# Fitting a nanobody to the surface of VapC

The surface this nanobody covers on its target, an archaeal VapC ribonuclease, is made of helices and their adjoining loops. It mixes leucines and aromatic rings with small polar residues and several acidic side chains.

Target sequence: MRVYVDVNVIYYHLTDNPEFSDRATDLLEEHYGSMITSSLTVWQLYILLRRLNRKGTFNLMEILPELGIRVVPLTPEILMEAERIEKLDFDDAIHYATMRKHGVKKILSNDGDFDKIEEIERVF

Starting nanobody (VHH): QLQLVESGGGLVQAGGSMRLSCAASGSVFGRPMGWHRQAPGKQRELVAAIFVGSTYYDDSVKGRFTISRDNTKNTVYLQMNSLKVEDTAVYYCARGRLLRYDFDYWGQGTQVTVSS

Predicted starting complex, target first:
């Protein structure tokens, strides 16, 4: 069964976060090969990694498949659906609209805002 | 705790071949892995490393050694061909950090001795 992976879980793993990295890594390994995320997530990761003053190329499109994460496109249709989602900020709305397009109801995320959406099962 | 256990070392004649294995008892998921060696009286040196399909080899072993990994077996390998007496060392398996230039977990090491 496929799951959606939020930016924060991937970020904790990549940065060896002292509090959350072990949990994030366990979740990624447990769901290896069943994970999807958005190309928006790749953009968000790039922004976050650059703020840590990390230098060099991160090569996220090679790293994410190695972690068993399939990146699906952000489309105009998903953006239009995201604008109709009133309970979430727009970035989260894009993630939720992407989940709906792909029939995914489970999200690996440390962001409690997804709890506002009754159909989503959030795991962290 | 992650433990790395090297195996496959021993005595081999110059020109021979040997394969080292590094079995991990915990997750090395998504991490760089490397082989280092330390000859008597010398500093430990990185011999080969592997991350996401990218490999690194020290110039002294390039073309002779091949690093590989099998994520389903949680194991890293070092194939050593055309061995020379100067390859004699203790070989250590290590797990690296993604955005740093260091290794944070080390095996106990396995002795490789190349005789002429």
């Amino acid at each position: 069964m496929r799951v959606y992976v939020d930016v924060n879980v991937i970020y904790y793993h990549l940065t060896d976060n002292p509090e959350f990295s072990d949990r994030a890594t366990d979740l990624l390994e447990e769901h290896y090969g069943s994970m999807i995320t958005s190309s928006l997530t790749v953009w968000q990761l790039y922004i976050l990694l650059r703020r840590l003053n990390r230098k060099g190329t991160f090569n996220l499109m090679e790293i994410l498949p190695e972690l068993g994460i399939r990146v699906v496109p952000l489309t105009p249709e998903i953006l239009m659906e995201a604008e109709r989602i009133e309970k979430l900020d727009f970035d989260d709305a894009i993630h939720y609209a992407t989940m709906r397009k792909h029939g995914v109801k489970k999200i690996l995320s440390n962001d409690g805002d997804f709890d506002k959406i009754e159909e989503i099962e959030r795991v962290f | 705790q992650l433990q790395l256990v090297e195996s496959g070392g021993g005595l081999v004649q110059a020109g021979g071949s040997m394969r080292l294995s590094c079995a991990a008892s915990g997750s090395v998921f998504g991490r760089p892995m490397g082989w280092h060696r330390q000859a008597p009286g010398k500093q430990r040196e990185l011999v080969a490393a592997i991350f996401v399909g990218s490999t690194y080899y020290d110039d002294s072993v390039k073309g002779r050694f091949t690093i590989s990994r099998d994520n389903t077996k949680n194991t890293v390998y070092l194939q050593m061909n055309s061995l020379k007496v100067e390859d004699t060392a203790v070989y250590y398996c290590a797990r690296g950090r993604l955005l740093r230039y260091d290794f944070d977990y080390w095996g106990q090491g396995t002795q490789v001795t190349v005789s002429s």

All structures and effects on binding here are a prediction model's guesses, presumably reasonable but not measured. Numbering is sequential along each chain rather than following an antibody scheme, and residues belong to the nanobody unless marked as the target's. Each mutant is built on and compared with the reference, the best design so far.

## CDR1 and CDR3

Ser27→Tyr + Arg31→Leu + Leu99→Gln scores below the starting design. Originally, Ser27 hydrogen-bonds to target Glu29, Arg31 bonds to the backbone of target His13 and forms a salt bridge with target Asp16, and Leu99 rests against target Phe58. The mutant cannot be placed reliably, so its contacts are unknown, and no single mutation can be blamed.

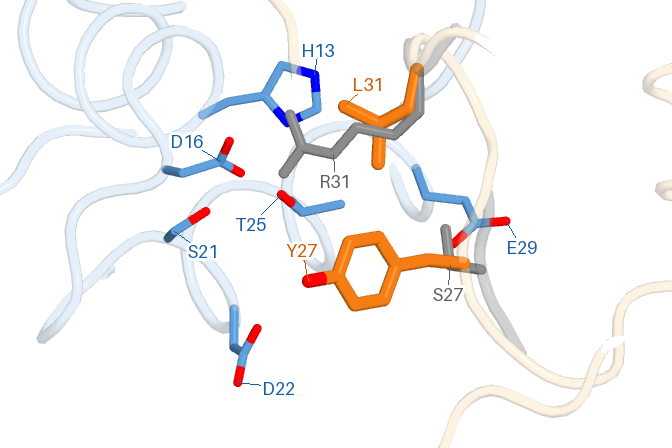
Ser27→Tyr + Arg31→Leu, laid onto the earlier pose near target His13, Asp16 and Glu29, with old side chains gray, new ones orange and target residues blue. These views use one predicted model apiece and draw its polar contacts as dashes; the text goes by what most predictions agree on, which may be fewer bonds.

Leu98→Pro is favored by the calculation and becomes the reference. Leucine lies against target Leu14, while proline meets both target His13 and Leu14, although Arg31 loses its bond to the target His13 backbone. Proline restricts its own backbone, so it may hold CDR3 in a shape that suits this patch.

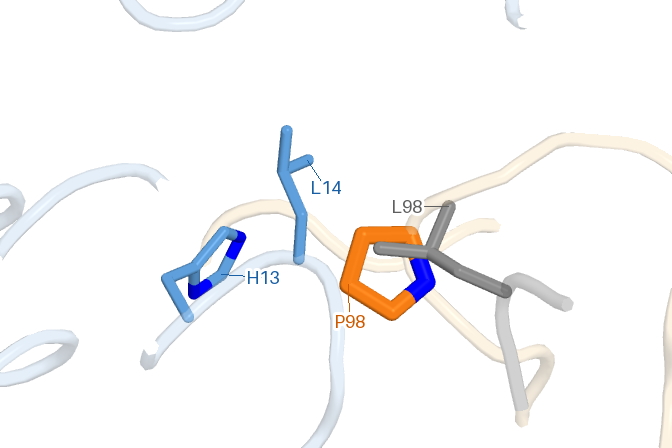
Leu98→Pro beside target His13 and Leu14.

Gly30→Leu + Arg100→Asp + Asp104→Lys scores far above the reference, and all three mutations are carried forward. Where glycine only grazes the surface, Leu30 packs against target Leu28, Glu29, Tyr32 and Leu67, and its backbone hydrogen-bonds to target His13. The pose shifts: Phe29 leaves target Thr25 and Leu28, while Arg31 gains hydrogen bonds to target Ser21 and Thr25 and a salt bridge to target Asp22.

Asp100 gives up arginine's salt bridge to target Glu66, and position 104 has no stable contact before or after. Covering a largely nonpolar patch with leucine is a plausible source of the gain, but this mutant does not separate the three changes.

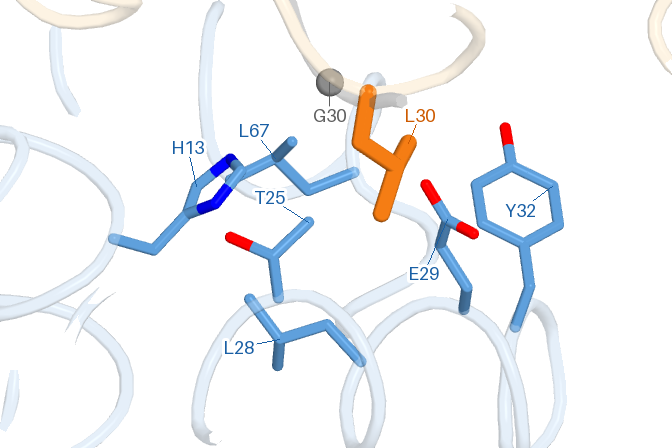
Gly30→Leu among target His13, Leu28, Glu29, Tyr32 and Leu67.

Leu99→Tyr is strongly disfavored. Leucine nestles against target Leu14, Leu49 and Phe58 and makes a backbone-to-backbone hydrogen bond with target Leu14. Tyrosine keeps those neighbors and adds target Thr15, but the hydrogen bond disappears. The larger ring probably cannot settle here without displacing the loop's backbone.

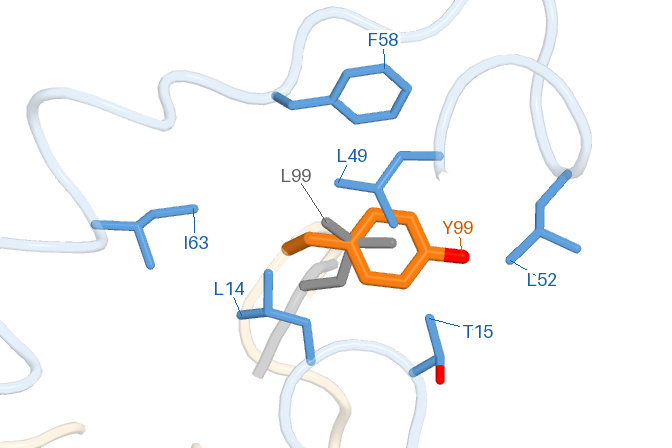
Leu99→Tyr with target Leu14, Thr15, Leu49 and Phe58.

## CDR2 and target Glu66

Ser54→Asn scores about level with the reference and is not kept. Either side chain hydrogen-bonds to target Glu66. Phe51 and Val52 lose their packing against that glutamate, and Leu30 parts from target Leu67, apparently at little cost.

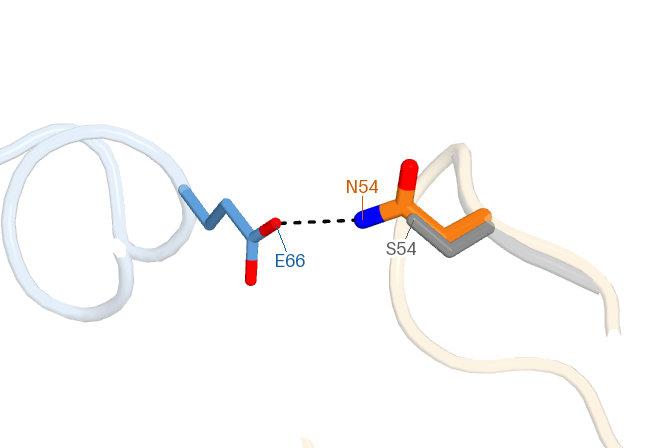
Ser54→Asn next to target Glu66.

Gly53→Asp makes essentially no difference, so glycine stays. Both residues only brush target Glu66, which may be why the added negative charge is tolerated.

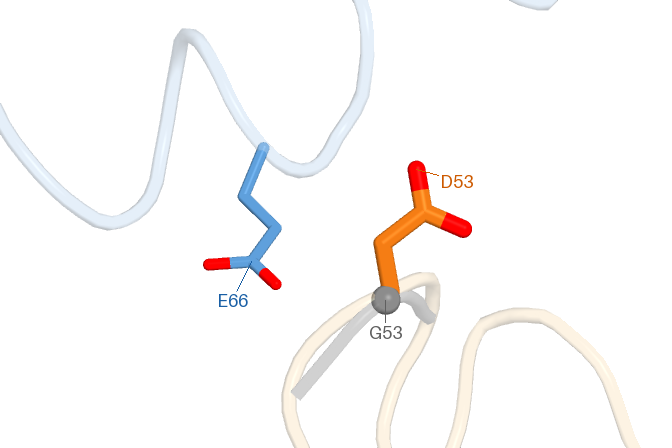
Gly53→Asp near target Glu66.

Phe51→Asn also roughly ties with the reference, which stands. The phenyl ring leans on target Glu66 and Leu67, whereas asparagine has no lasting contact. Val52 and Ser54 lose their hold on target Glu66 too, suggesting that these CDR2 contacts add little to predicted binding.

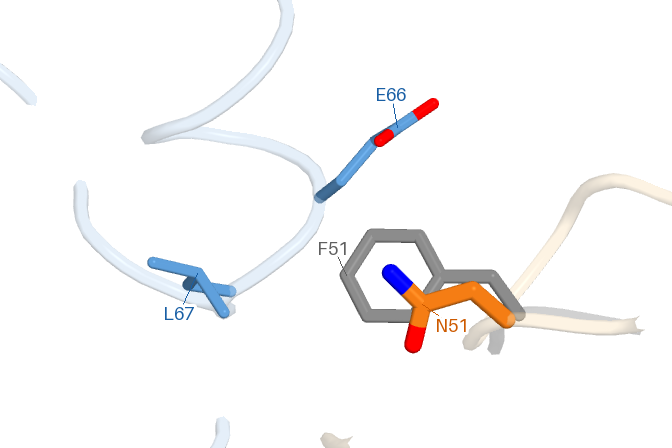
Phe51→Asn with target Glu66 and Leu67.

## Around target Glu29 and Asp16

Ser27→Phe scores far below the reference. Serine's hydrogen bond to target Glu29 gives way to ring packing against target Thr25, Asp26 and Glu29, and Phe51 comes off target Glu66. A nonpolar ring probably suits this acidic spot poorly, since it screens carboxylates from water without offering a hydrogen bond in return.

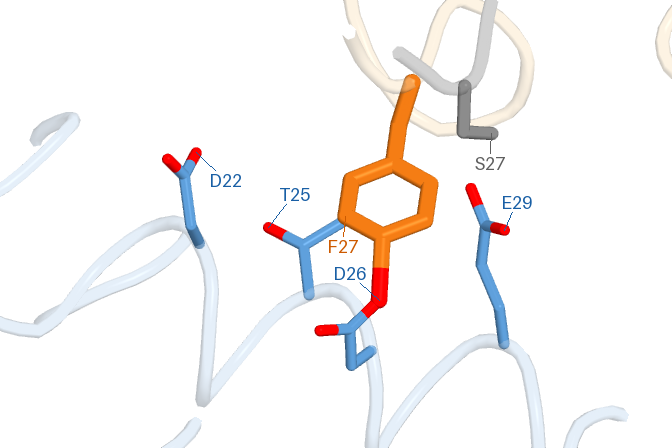
Ser27→Phe beside target Thr25, Asp26 and Glu29.

Arg97→Gln is disfavored. Arginine lies along target Thr15 and Asp16, which the shorter, neutral glutamine only skims. New contacts appear, including a salt bridge from Asp100 to target Arg54, but Arg31 loses its salt bridge to target Asp22 and Ser54 its bond to target Glu66. Arg97 may therefore help seat the neighboring loops.

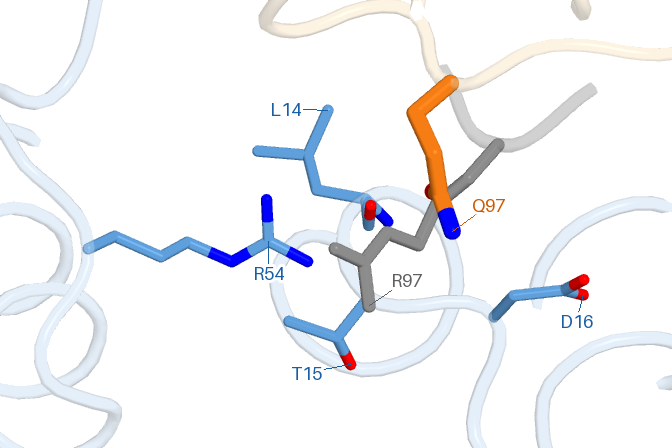
Arg97→Gln with target Leu14, Thr15, Asp16 and Arg54.

## Position 99 and the surrounding loops

With Phe51→Leu + Ser54→Asn + Leu99→Tyr, the design falls far below the reference. Leu51 keeps contact with target Glu66 but not target Leu67, and Asn54 preserves the hydrogen bond to that glutamate. Tyr99 again lacks the backbone bond to target Leu14 and, given its effect alone, is the likely cause.

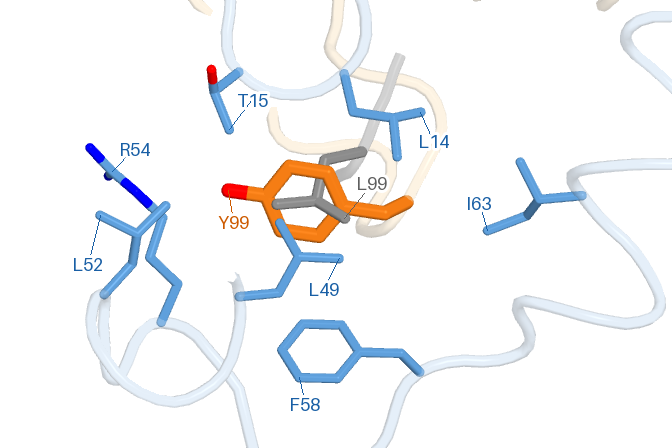
Leu99→Tyr in this mutant, with target Leu14, Leu49, Arg54 and Phe58.

The calculation strongly disfavors Gly53→Asp + Ser54→Asn + Leu99→Tyr as well. Asp53 makes no steady contact, and Asn54 still bonds to target Glu66. Tyr99 meets target Leu14, Leu49 and Phe58 without the backbone bond, and Pro98 loses target His13. Both CDR2 mutations are neutral alone, which again points to tyrosine.

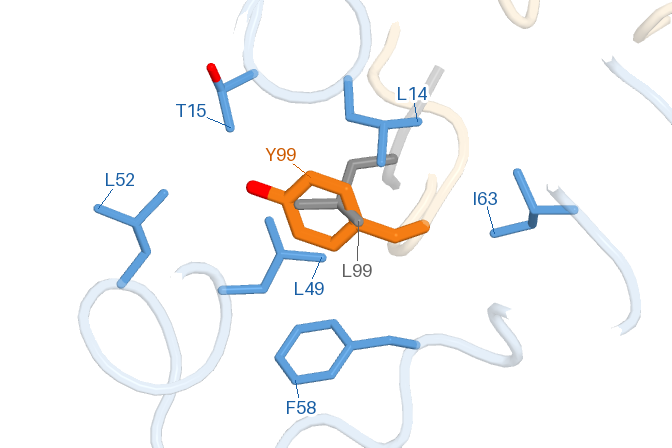
Leu99→Tyr in this combination, near target Leu14, Leu49 and Phe58.

Arg31→Ala + Pro98→Leu + Leu99→Lys scores far below the reference. It removes the arginine that bonds to target Ser21, Asp22 and Thr25, undoes the proline, and puts a charge where leucine meets nonpolar target residues. Each could hurt, but there is no dependable pose to show how.

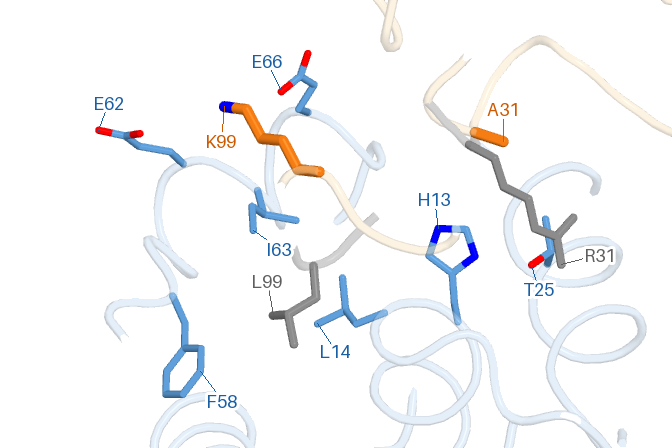
Leu99→Lys + Arg31→Ala, laid onto the earlier pose near target His13, Leu14, Thr25 and Phe58.

Gly53→Asp + Pro98→Leu + Leu99→Lys is heavily disfavored. Asp53 has no stable partner, Leu98 hardly reaches target Leu14, and Arg31 loses its salt bridge to target Asp22. Lys99 abandons leucine's nonpolar site and backbone bond for salt bridges with target Glu62 and Glu66. Such charge pairs compete with water and probably cannot repay the lost packing, though the reversal at 98 may also contribute.

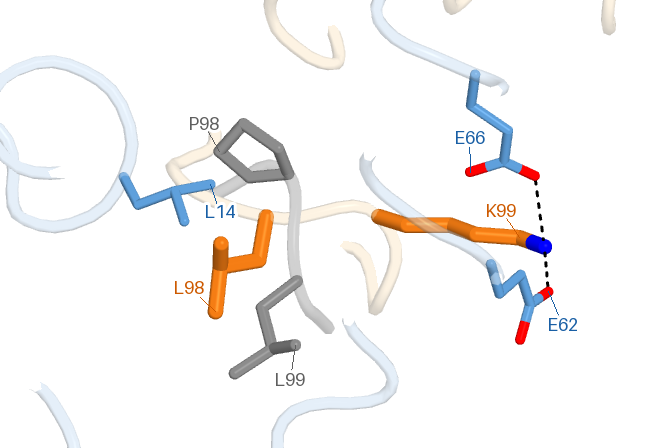
Leu99→Lys + Pro98→Leu near target Leu14, Glu62 and Glu66, with the old binder laid onto the new pose.

## Across the three loops

Phe51→Leu on its own scores above the reference and replaces it. Leucine only grazes target Glu66, giving up the ring's packing on target Glu66 and Leu67, while the Leu30 backbone gains a hydrogen bond to target Glu29. The local contacts do not explain the gain. CDR1 may sit better, but simply removing the ring is not enough, since asparagine here is neutral.

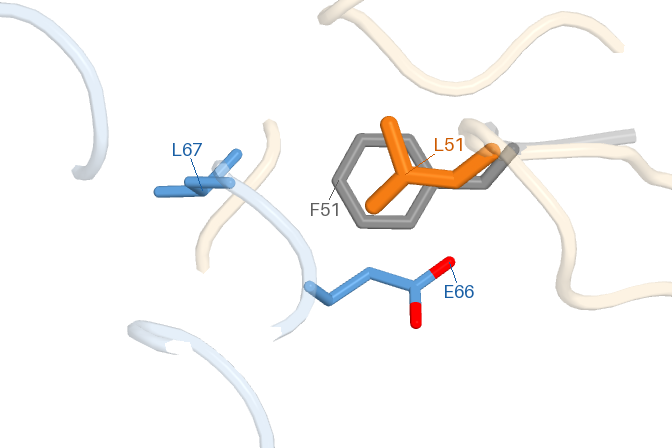
Phe51→Leu beside target Glu66 and Leu67.

Leu30→Arg lands far below this new reference. Arginine reaches toward target Tyr32, Glu66 and Leu67, making hydrogen bonds and a salt bridge. It forfeits leucine's packing on target Leu28 and Glu29 and the backbone bonds to target His13 and Glu29. The close fit of the loop appears to matter more than an extra charge pair.

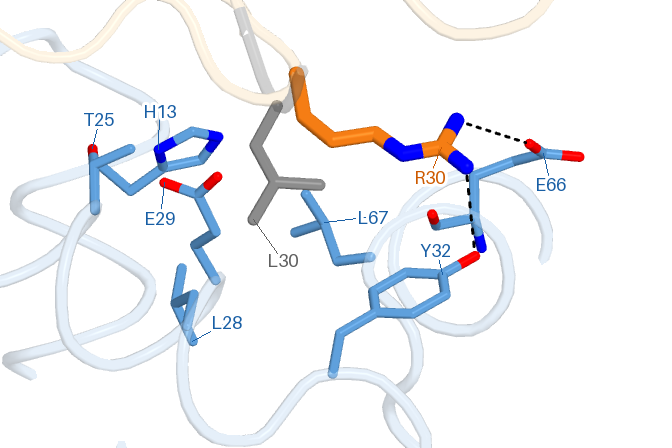
Leu30→Arg among target His13, Leu28, Glu29, Tyr32 and Glu66.

Arg95→Asn is strongly disfavored by the calculation. Arg95 has only a glancing contact with target Asp16, and asparagine has no steady one, so the effect is probably indirect. Arg97 moves onto target Ser21, Asp22 and Thr25, while Arg31 loses its bonds to target Asp16 and Ser21. Arg95 may help keep the other arginines arranged over this acidic region.

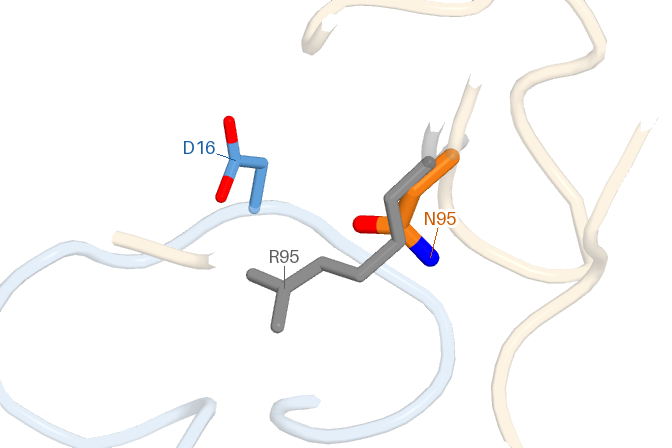
Arg95→Asn near target Asp16.

## Along CDR1

Arg31→Tyr scores below the reference. Tyrosine still hydrogen-bonds to target Ser21 and Thr25 and packs against target His13 and Thr25, but it cannot replace the salt bridges to target Asp16 and Asp22. Leu30 also loses its backbone bond to target Glu29. Positive charge seems to be part of what this site needs.

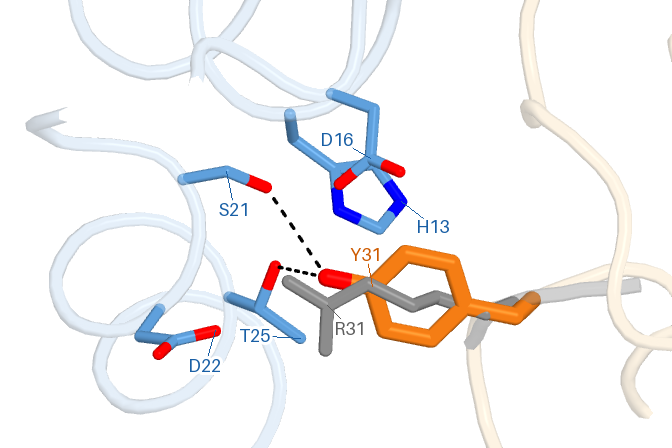
Arg31→Tyr with target His13, Asp16, Ser21, Asp22 and Thr25.

Ser27→Tyr is disfavored. The ring spreads over target Asp22, Thr25, Asp26 and Glu29 and hydrogen-bonds to target Asp26, but the bonds from position 27 and the Leu30 backbone to target Glu29 are gone. As with phenylalanine, broader contact apparently does not make up for a small, well-placed hydroxyl.

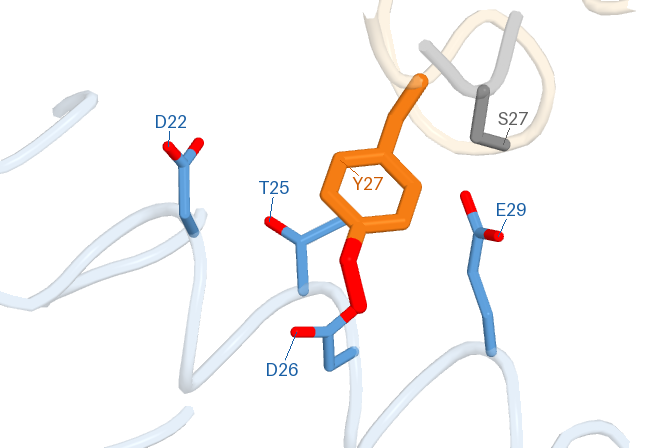
Ser27→Tyr beside target Asp22, Thr25, Asp26 and Glu29.

Leu30→Ile + Arg31→Lys + Ser54→Arg scores far below the reference. Ile30 packs widely but lacks the backbone bond to target Glu29. Lys31 keeps bonds to target Asp16 and Ser21 while losing those to target Asp22 and Thr25, and the nanobody's new Arg54 forms a salt bridge with target Glu66. Lysine's amine may be unable to span the partners that arginine's broad guanidinium group reaches, though no mutation is isolated here.

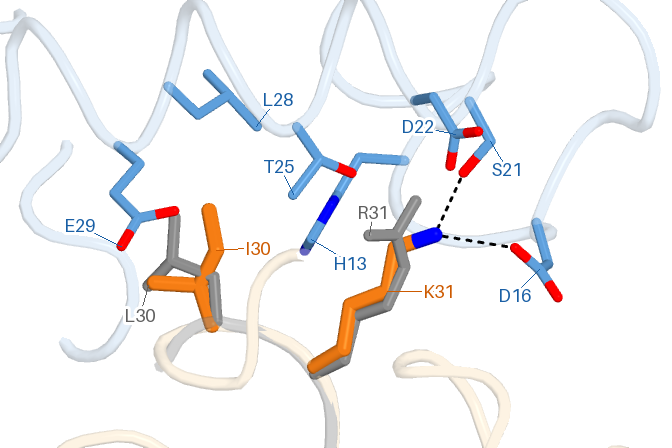
Leu30→Ile + Arg31→Lys among target His13, Asp16, Ser21, Asp22, Thr25 and Glu29.

## The whole interface

The best design carries Gly30→Leu + Phe51→Leu + Leu98→Pro + Arg100→Asp + Asp104→Lys. It scores far above the start, and its interface is predicted with confidence.

Final sequence: QLQLVESGGGLVQAGGSMRLSCAASGSVFLRPMGWHRQAPGKQRELVAAILVGSTYYDDSVKGRFTISRDNTKNTVYLQMNSLKVEDTAVYYCARGRPLDYDFKYWGQGTQVTVSS

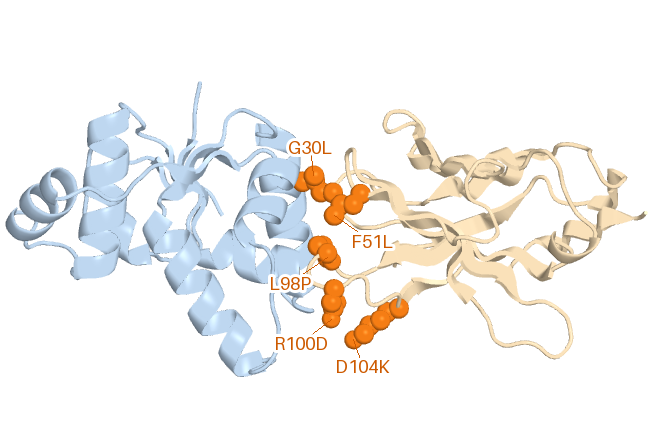
The final complex, with the target pale blue, the nanobody pale orange and side chains that differ from the start as orange spheres.

The predictions favor an interface carried by CDR1 and CDR3, each with a leucine that combines packing with backbone hydrogen bonding. Leu30 sits against target Leu28, Glu29 and Tyr32, and Leu99 against target Leu14, Leu49 and Phe58, with proline preferred at 98. The acidic, polar surface calls for a small hydrogen-bond donor at 27 and arginine at 31, supported by Arg95 and Arg97. CDR2 is more forgiving, with leucine preferred at 51, while the separate value of Asp100 and Lys104 remains untested.

The calculations argue against aromatic rings at 27, tyrosine or probably lysine at 99, arginine at 30, and neutral replacements for the arginines at 31, 95 and 97. On this surface, extra contacts are not predicted to pay when they cost the leucines their fit or their backbone hydrogen bonds.